# Design review: an antibody Fv against a Lachnospiraceae PRD domain-containing protein

The starting design was an antibody Fv that sat across several helices and a connecting loop of its target, a PRD domain-containing protein from Lachnospiraceae, possibly represented here by a single domain. All structures and mutation effects were computed predictions, not measurements.

Target sequence: MKNLFRMRDFLTHLKFFAARVFDHMEYKDTMQEIYKVMVEQNENAFSGVKKIAEYIKKQYNYKLTIDEQLYLLIHIKRILDEQTK

Starting design: VH: QVHLVQSGSELKKPGASVKVSCKASGYNFLQFFMKWVRQAPGQGLEWMGWILTVSGRPAYAQGFTGRFVFSLDTSVDTAFLEISSLKTEDTGIYYCATNVILLPSPSNPEPTSKTVWGRGTLVTVSS VL: QSVLTQPPSASGTPGQSVNISCSGSSSNIGRYDVYWYQQLPGTAPKLLIYRNNNRPSGVPDRFSGSKSDTSASLAISGLRSEDEADYYCATRDDSLRTWLFGGGTKLTVL

Numbering is sequential along each chain. Antibody residues are marked HC (heavy chain) or LC (light chain), and unmarked residues belong to the target.

HC Phe32, HC Leu52 and HC Val54 gathered around Ile34, while the third heavy-chain loop, CDR-H3, covered a largely hydrophobic surface including Phe17, Val21, Tyr71 and Ile74. The light chain lay against the loop from Asp23 to Tyr27. Each round mutated the best design so far, called the parent sequence.

## 1. HC V54G, HC E110D and HC P111L

HC Val54 rested on Ile34 and Val37, HC Glu110 formed a salt bridge with Arg20, and HC Pro111 lay against Phe17, Val21 and Tyr71. The triple mutant was a poorer predicted binder. It could not be placed reliably, but glycine may have sacrificed hydrophobic contact, and aspartate some reach.

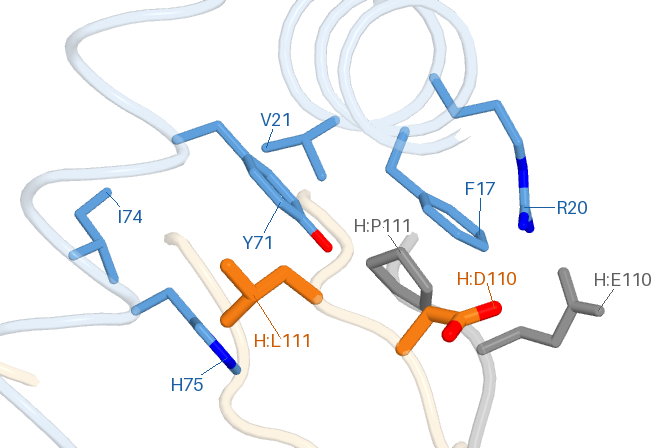
HC P111L and HC E110D near Phe17, Arg20, Val21 and Tyr71, with old side chains gray, new ones orange and target residues blue. The close-ups each come from a single predicted structure, whose polar contacts are dashed; only those that persist from model to model count as bonds in the text.

## 2. LC R51P and LC T98K

LC Arg51 made a salt bridge with Asp23, whereas LC Thr98 had no consistent contact. Predicted affinity fell, and the binding position was uncertain. Losing the charge pair was a plausible cause, and proline may also have strained the backbone.

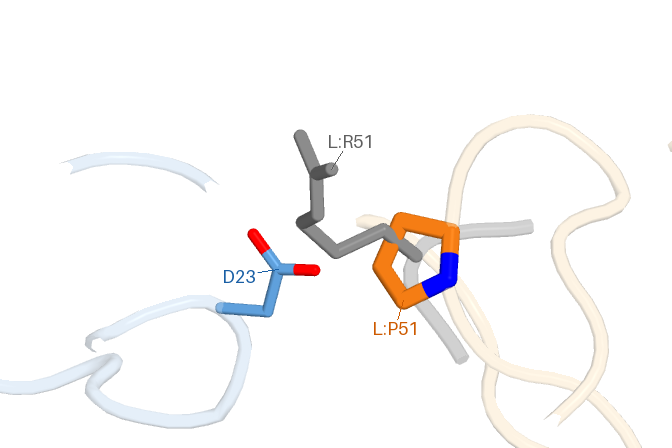
LC R51P beside Asp23, overlaid on the earlier design's pose.

## 3. HC F32D and HC L103A

HC Phe32 contacted Phe22, Met25 and Ile34, and HC Leu103 met Tyr71, Ile74 and Arg78. Replacing both brought a predicted loss, with no dependable structure. Aspartate probably suited its nonpolar surroundings badly, while alanine offered less surface to bury.

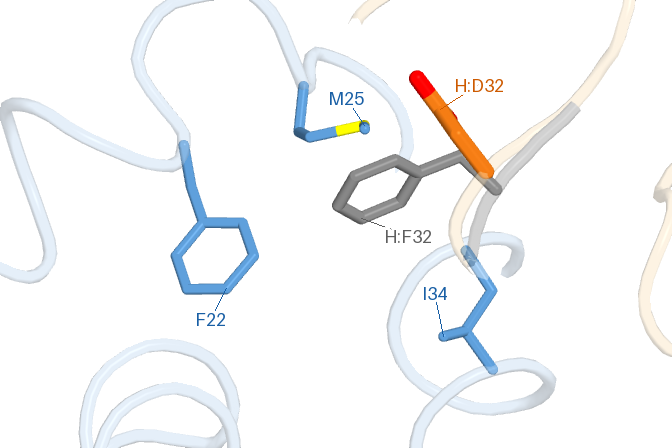
HC F32D among Phe22, Met25 and Ile34, overlaid on the earlier design's pose.

## 4. HC L52F and HC T112P

HC Leu52 sat against Glu33 and Ile34, and HC Thr112 grazed Val21. This pair lowered predicted affinity. Without a reliable pose, crowding by the ring could not be distinguished from distortion of CDR-H3 by proline.

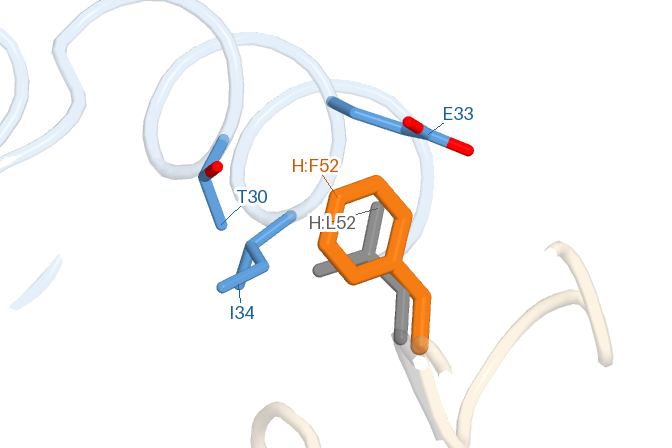
HC L52F near Thr30, Glu33 and Ile34, overlaid on the earlier design's pose.

## 5. HC L52H, HC S55K and LC R51G

HC Leu52 touched Glu33 and Ile34, HC Ser55 hydrogen-bonded to Glu33, and LC Arg51 paired with Asp23. The result was a poorer predicted binder of uncertain placement. Lysine might have complemented Glu33, but any benefit apparently did not offset disturbing three contacting residues.

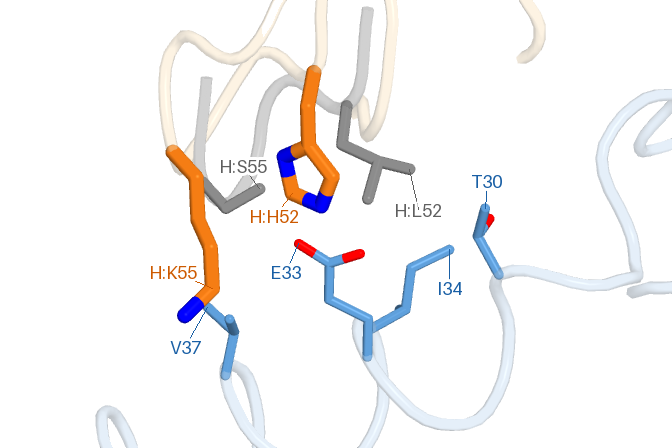
HC L52H and HC S55K with Thr30, Glu33, Ile34 and Val37.

## 6. HC I101L and LC R51Y

HC Ile101 leaned on Val21 and Phe22, while LC Arg51 supplied the salt bridge to Asp23. Predicted affinity dropped, and no trustworthy pose emerged. All three replacements of LC Arg51 had removed its charge, suggesting that it mattered, though none was tested alone.

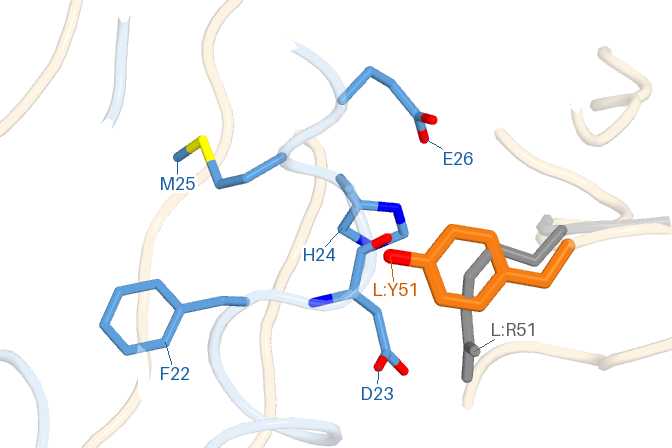
LC R51Y beside target residues Phe22 to Glu26, overlaid on the earlier design's pose.

## 7. HC R57K, HC N108D and HC T112I

HC Arg57 formed a salt bridge with Glu33, HC Asn108 had no stable partner, and HC Thr112 brushed Val21. The combination was a predicted loss. Lysine preserved the positive charge, and the modelled complex was too uncertain to reveal a cause.

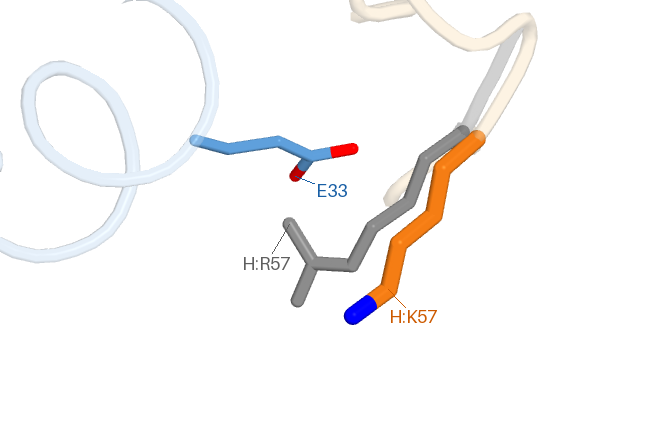
HC R57K beside Glu33, overlaid on the earlier design's pose.

## 8. HC W50Y and LC Y32W

HC Trp50 only skimmed Tyr27 and Thr30, and LC Tyr32 made no lasting contact. Predicted affinity rose, and both mutations entered the parent sequence.

HC Tyr50 settled against Tyr27 and Thr30, while LC Trp32 still lacked a steady partner. HC Phe32 gained Met38 and Leu70, and LC Tyr35 traded contact with Glu26 for a hydrogen bond to the Asp23 backbone. The smaller ring at HC position 50 may have allowed closer seating, although its effect was not isolated.

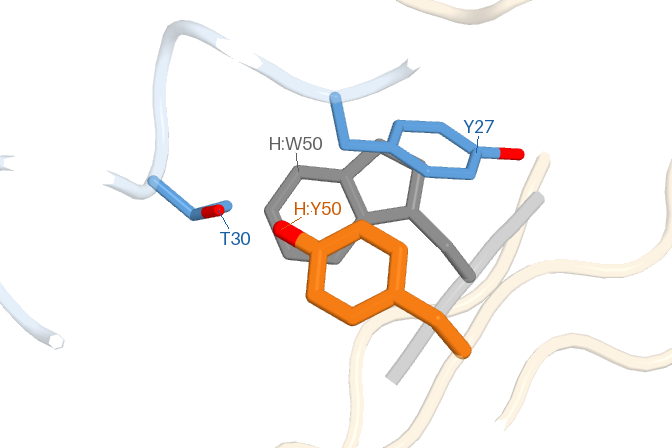
HC W50Y with Tyr27 and Thr30.

## 9. HC N28D, HC P111I and LC R92L

HC Asn28 had no regular contact, HC Pro111 covered Phe17, Val21 and Tyr71, and LC Arg92 just reached Asp29. A large predicted loss followed. The variant had no dependable pose, so contacts could not identify the mutation responsible.

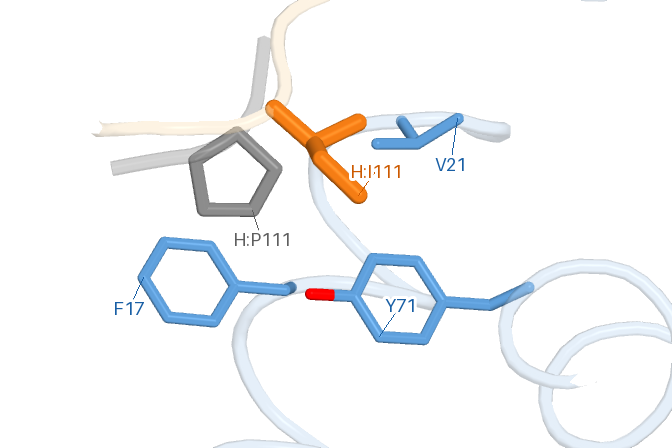
HC P111I with Phe17, Val21 and Tyr71.

## 10. LC D33N and LC R92L

LC Asp33 lacked a steady partner, and LC Arg92 lightly touched Asp29. This variant was a better predicted binder and became the parent sequence.

LC Leu92 packed against Glu26 and Tyr27, and LC Asn33 grazed His24. LC Trp32 now reached Tyr27 and HC Phe33 gained Glu26 and Ile34, though HC Tyr50 lost its packing with Thr30. Better loop coverage and one less negative charge near this acidic stretch may both have helped. LC R92L had also appeared in round 9, so its company evidently mattered.

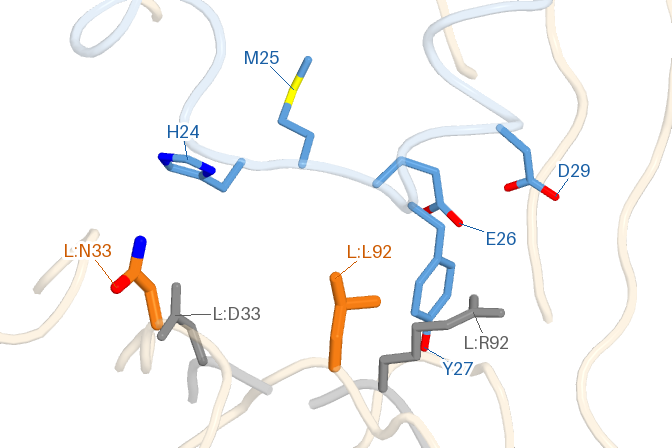
LC R92L and LC D33N with His24, Glu26, Tyr27 and Asp29.

## 11. HC Y50W and HC P111L

HC Tyr50 now lay against Glu26, while HC Pro111 contacted Phe17 and Tyr71 and hydrogen-bonded through its backbone to Arg20. Predicted affinity fell sharply.

HC Trp50 met Glu26 and Thr30, and HC Leu111 met Tyr71, Ile74 and His75. However, HC Phe33 lost Glu26 and Ile34, and HC Leu103 lost Tyr71. The larger side chains may have made their contacts at their neighbours' expense.

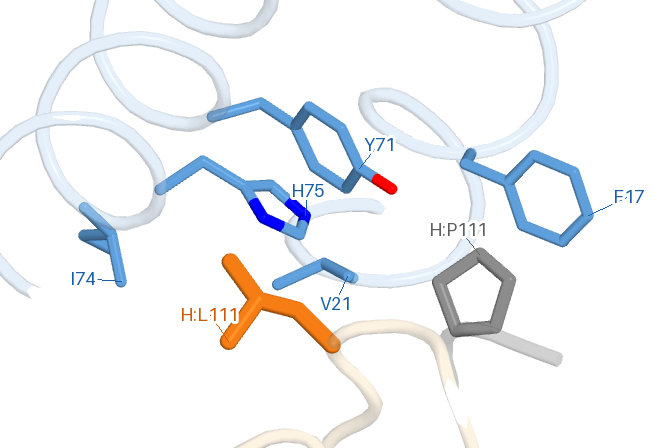
HC P111L with Phe17, Val21, Tyr71, Ile74 and His75.

## 12. HC N99R, HC S105T and HC P111I

HC Asn99 rested on Met25, HC Ser105 brushed Arg78, and HC Pro111 engaged Phe17, Arg20 and Tyr71. The outcome was a predicted gain, and all three mutations were carried forward.

HC Arg99 kept Met25 and hydrogen-bonded to the Val21 backbone. HC Ile111 spanned Val21, Tyr71, Ile74 and His75, while HC Thr105 had no stable contact. HC Lys35 gained a salt bridge to Glu26 and HC Glu110 a hydrogen bond to His13, although HC Phe32 lost Phe22 and Ile74. Since HC P111I also featured in round 9, any benefit from it probably depended on the surrounding sequence.

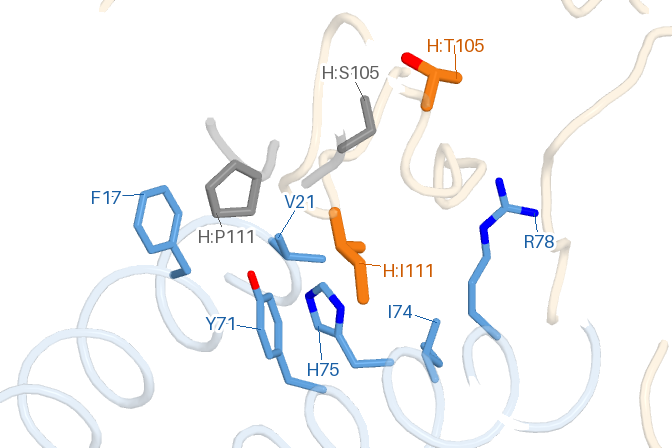
HC P111I and HC S105T with Val21, Tyr71, Ile74, His75 and Arg78.

## 13. HC F33V, HC P109L and LC W32T

HC Phe33 contacted Met25, HC Pro109 skimmed His75, and LC Trp32 lay against His24 and Tyr27. Predicted affinity declined. HC Val33 met Glu26 instead, HC Leu109 only grazed His75 and Arg78, and LC Thr32 held no steady contact. Uncovering the target loop probably contributed, as may the loss of HC Glu110's hydrogen bonds to His13 and Tyr71.

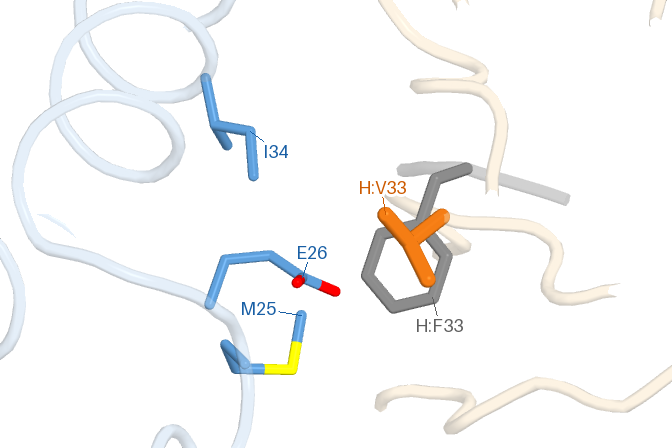
HC F33V with Met25, Glu26 and Ile34.

## 14. HC S113R and LC D94N

Both original residues made marginal contacts, HC Ser113 with Arg20 and Val21, and LC Asp94 with Tyr27. The mutant was a poorer predicted binder.

HC Arg113 packed against Val21, while LC Asn94 remained marginal. HC Arg99 gained bonds to Asp23 and the Phe22 backbone, but both it and HC Phe33 left Met25, and HC Phe32 lost Leu70. The new contacts apparently did not repay the lost packing.

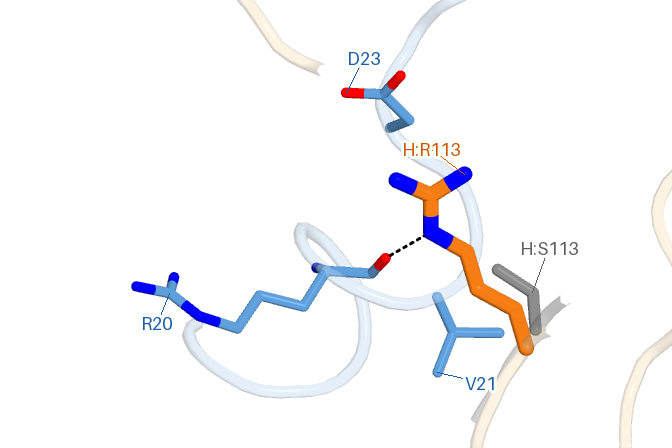
HC S113R with Arg20, Val21 and Asp23.

## 15. HC Y50N and LC W99Y

HC Tyr50 hydrogen-bonded to Thr30, and LC Trp99 lightly touched His24, Met25 and Glu26. Shrinking both produced a predicted loss. HC Asn50 merely brushed Glu26, LC Tyr99 had no consistent contact, and HC Lys35 lost its salt bridge. Asparagine was probably too short to stand in for tyrosine.

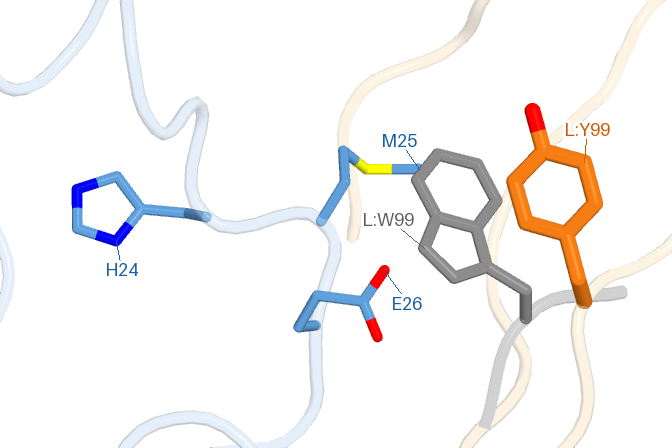
LC W99Y with His24, Met25 and Glu26.

## 16. HC F33N, HC P109D and LC N33D

HC Phe33 sat on Met25, HC Pro109 grazed His75, and LC Asn33 hydrogen-bonded to Asp23 and His24. This design was a far poorer predicted binder.

HC Asn33 hydrogen-bonded to Glu26, but neither new aspartate found a steady partner, and HC Arg99 left Met25. Lost packing on Met25 and repulsion between LC Asp33 and target Asp23 were plausible contributors.

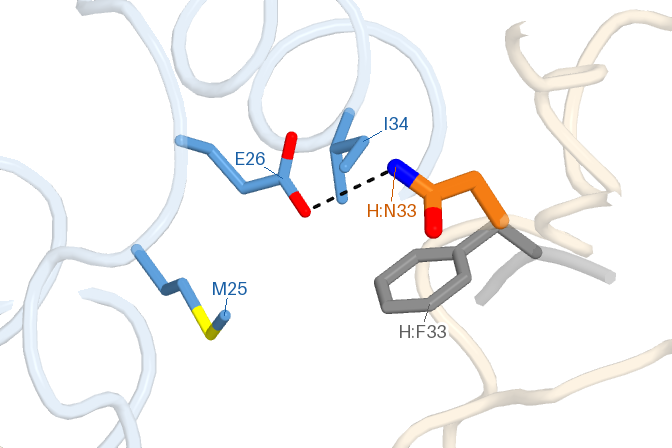
HC F33N with Met25, Glu26 and Ile34.

## 17. HC F33I and LC Y35K

HC Phe33 contacted Met25, while LC Tyr35 skimmed Asp23 and His24. Predicted affinity was essentially unchanged, and the parent sequence was retained.

HC Ile33 met Glu26 and Ile34, and LC Lys35 paired with Asp23 while covering Met25. LC Asn33 lost its bond to Asp23, and LC Trp32 left His24. Gains and losses seemed to cancel.

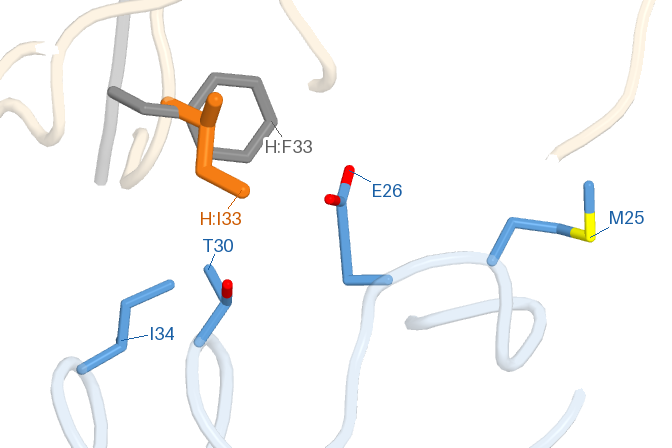
HC F33I with Met25, Glu26, Thr30 and Ile34.

## The resulting design

The best design came from round 12 and carried HC W50Y, HC N99R, HC S105T, HC P111I, LC Y32W, LC D33N and LC R92L. It was a far better predicted binder than the start, with an interface modelled at moderate confidence.

Final sequence: VH: QVHLVQSGSELKKPGASVKVSCKASGYNFLQFFMKWVRQAPGQGLEWMGYILTVSGRPAYAQGFTGRFVFSLDTSVDTAFLEISSLKTEDTGIYYCATRVILLPTPSNPEITSKTVWGRGTLVTVSS VL: QSVLTQPPSASGTPGQSVNISCSGSSSNIGRWNVYWYQQLPGTAPKLLIYRNNNRPSGVPDRFSGSKSDTSASLAISGLRSEDEADYYCATLDDSLRTWLFGGGTKLTVL

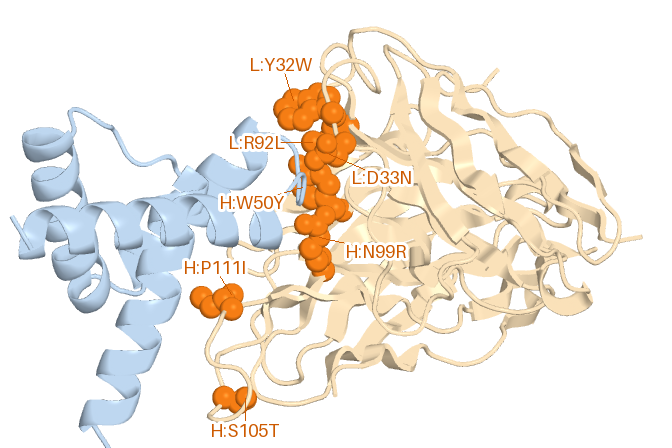
The whole final complex, with the target pale blue, the antibody pale orange and side chains that differ from the start as orange spheres.

## What the predictions favored

Mutations always came in groups, so preferences at single positions remained inferences.

On the helices, the predictions favored hydrophobic side chains: HC Phe32 on Ile34, Met38 and Leu70, HC Leu52 and HC Val54 around Ile34, and HC Ile101 on Phe22. HC Ile111 bridged Val21 and the helix bearing Tyr71, but accompanied a predicted gain only alongside HC Arg99 and HC Thr105. Hydrogen bonds supplemented this packing, from HC Tyr50 to Thr30, HC Ser55 to Glu33, HC Arg99 to the Val21 backbone, and HC Glu110 to His13 and Tyr71.

On the loop, they favored aromatic or aliphatic cover, with HC Phe33 on Met25 and both LC Trp32 and LC Leu92 on Tyr27. The target's acidic residues suited positive or neutral polar partners: LC Arg51 and LC Asn33 at Asp23, HC Lys35 at Glu26, LC Arg97 at Asp29 and HC Arg57 at Glu33.

The predictions disfavored combinations that put aspartate against the hydrophobic patch or acidic loop, removed LC Arg51, replaced HC Tyr50 or HC Leu52, or placed leucine at HC position 111. Designs that gained polar bonds while giving up heavy-chain packing on both Met25 and Leu70 were also poorer predicted binders.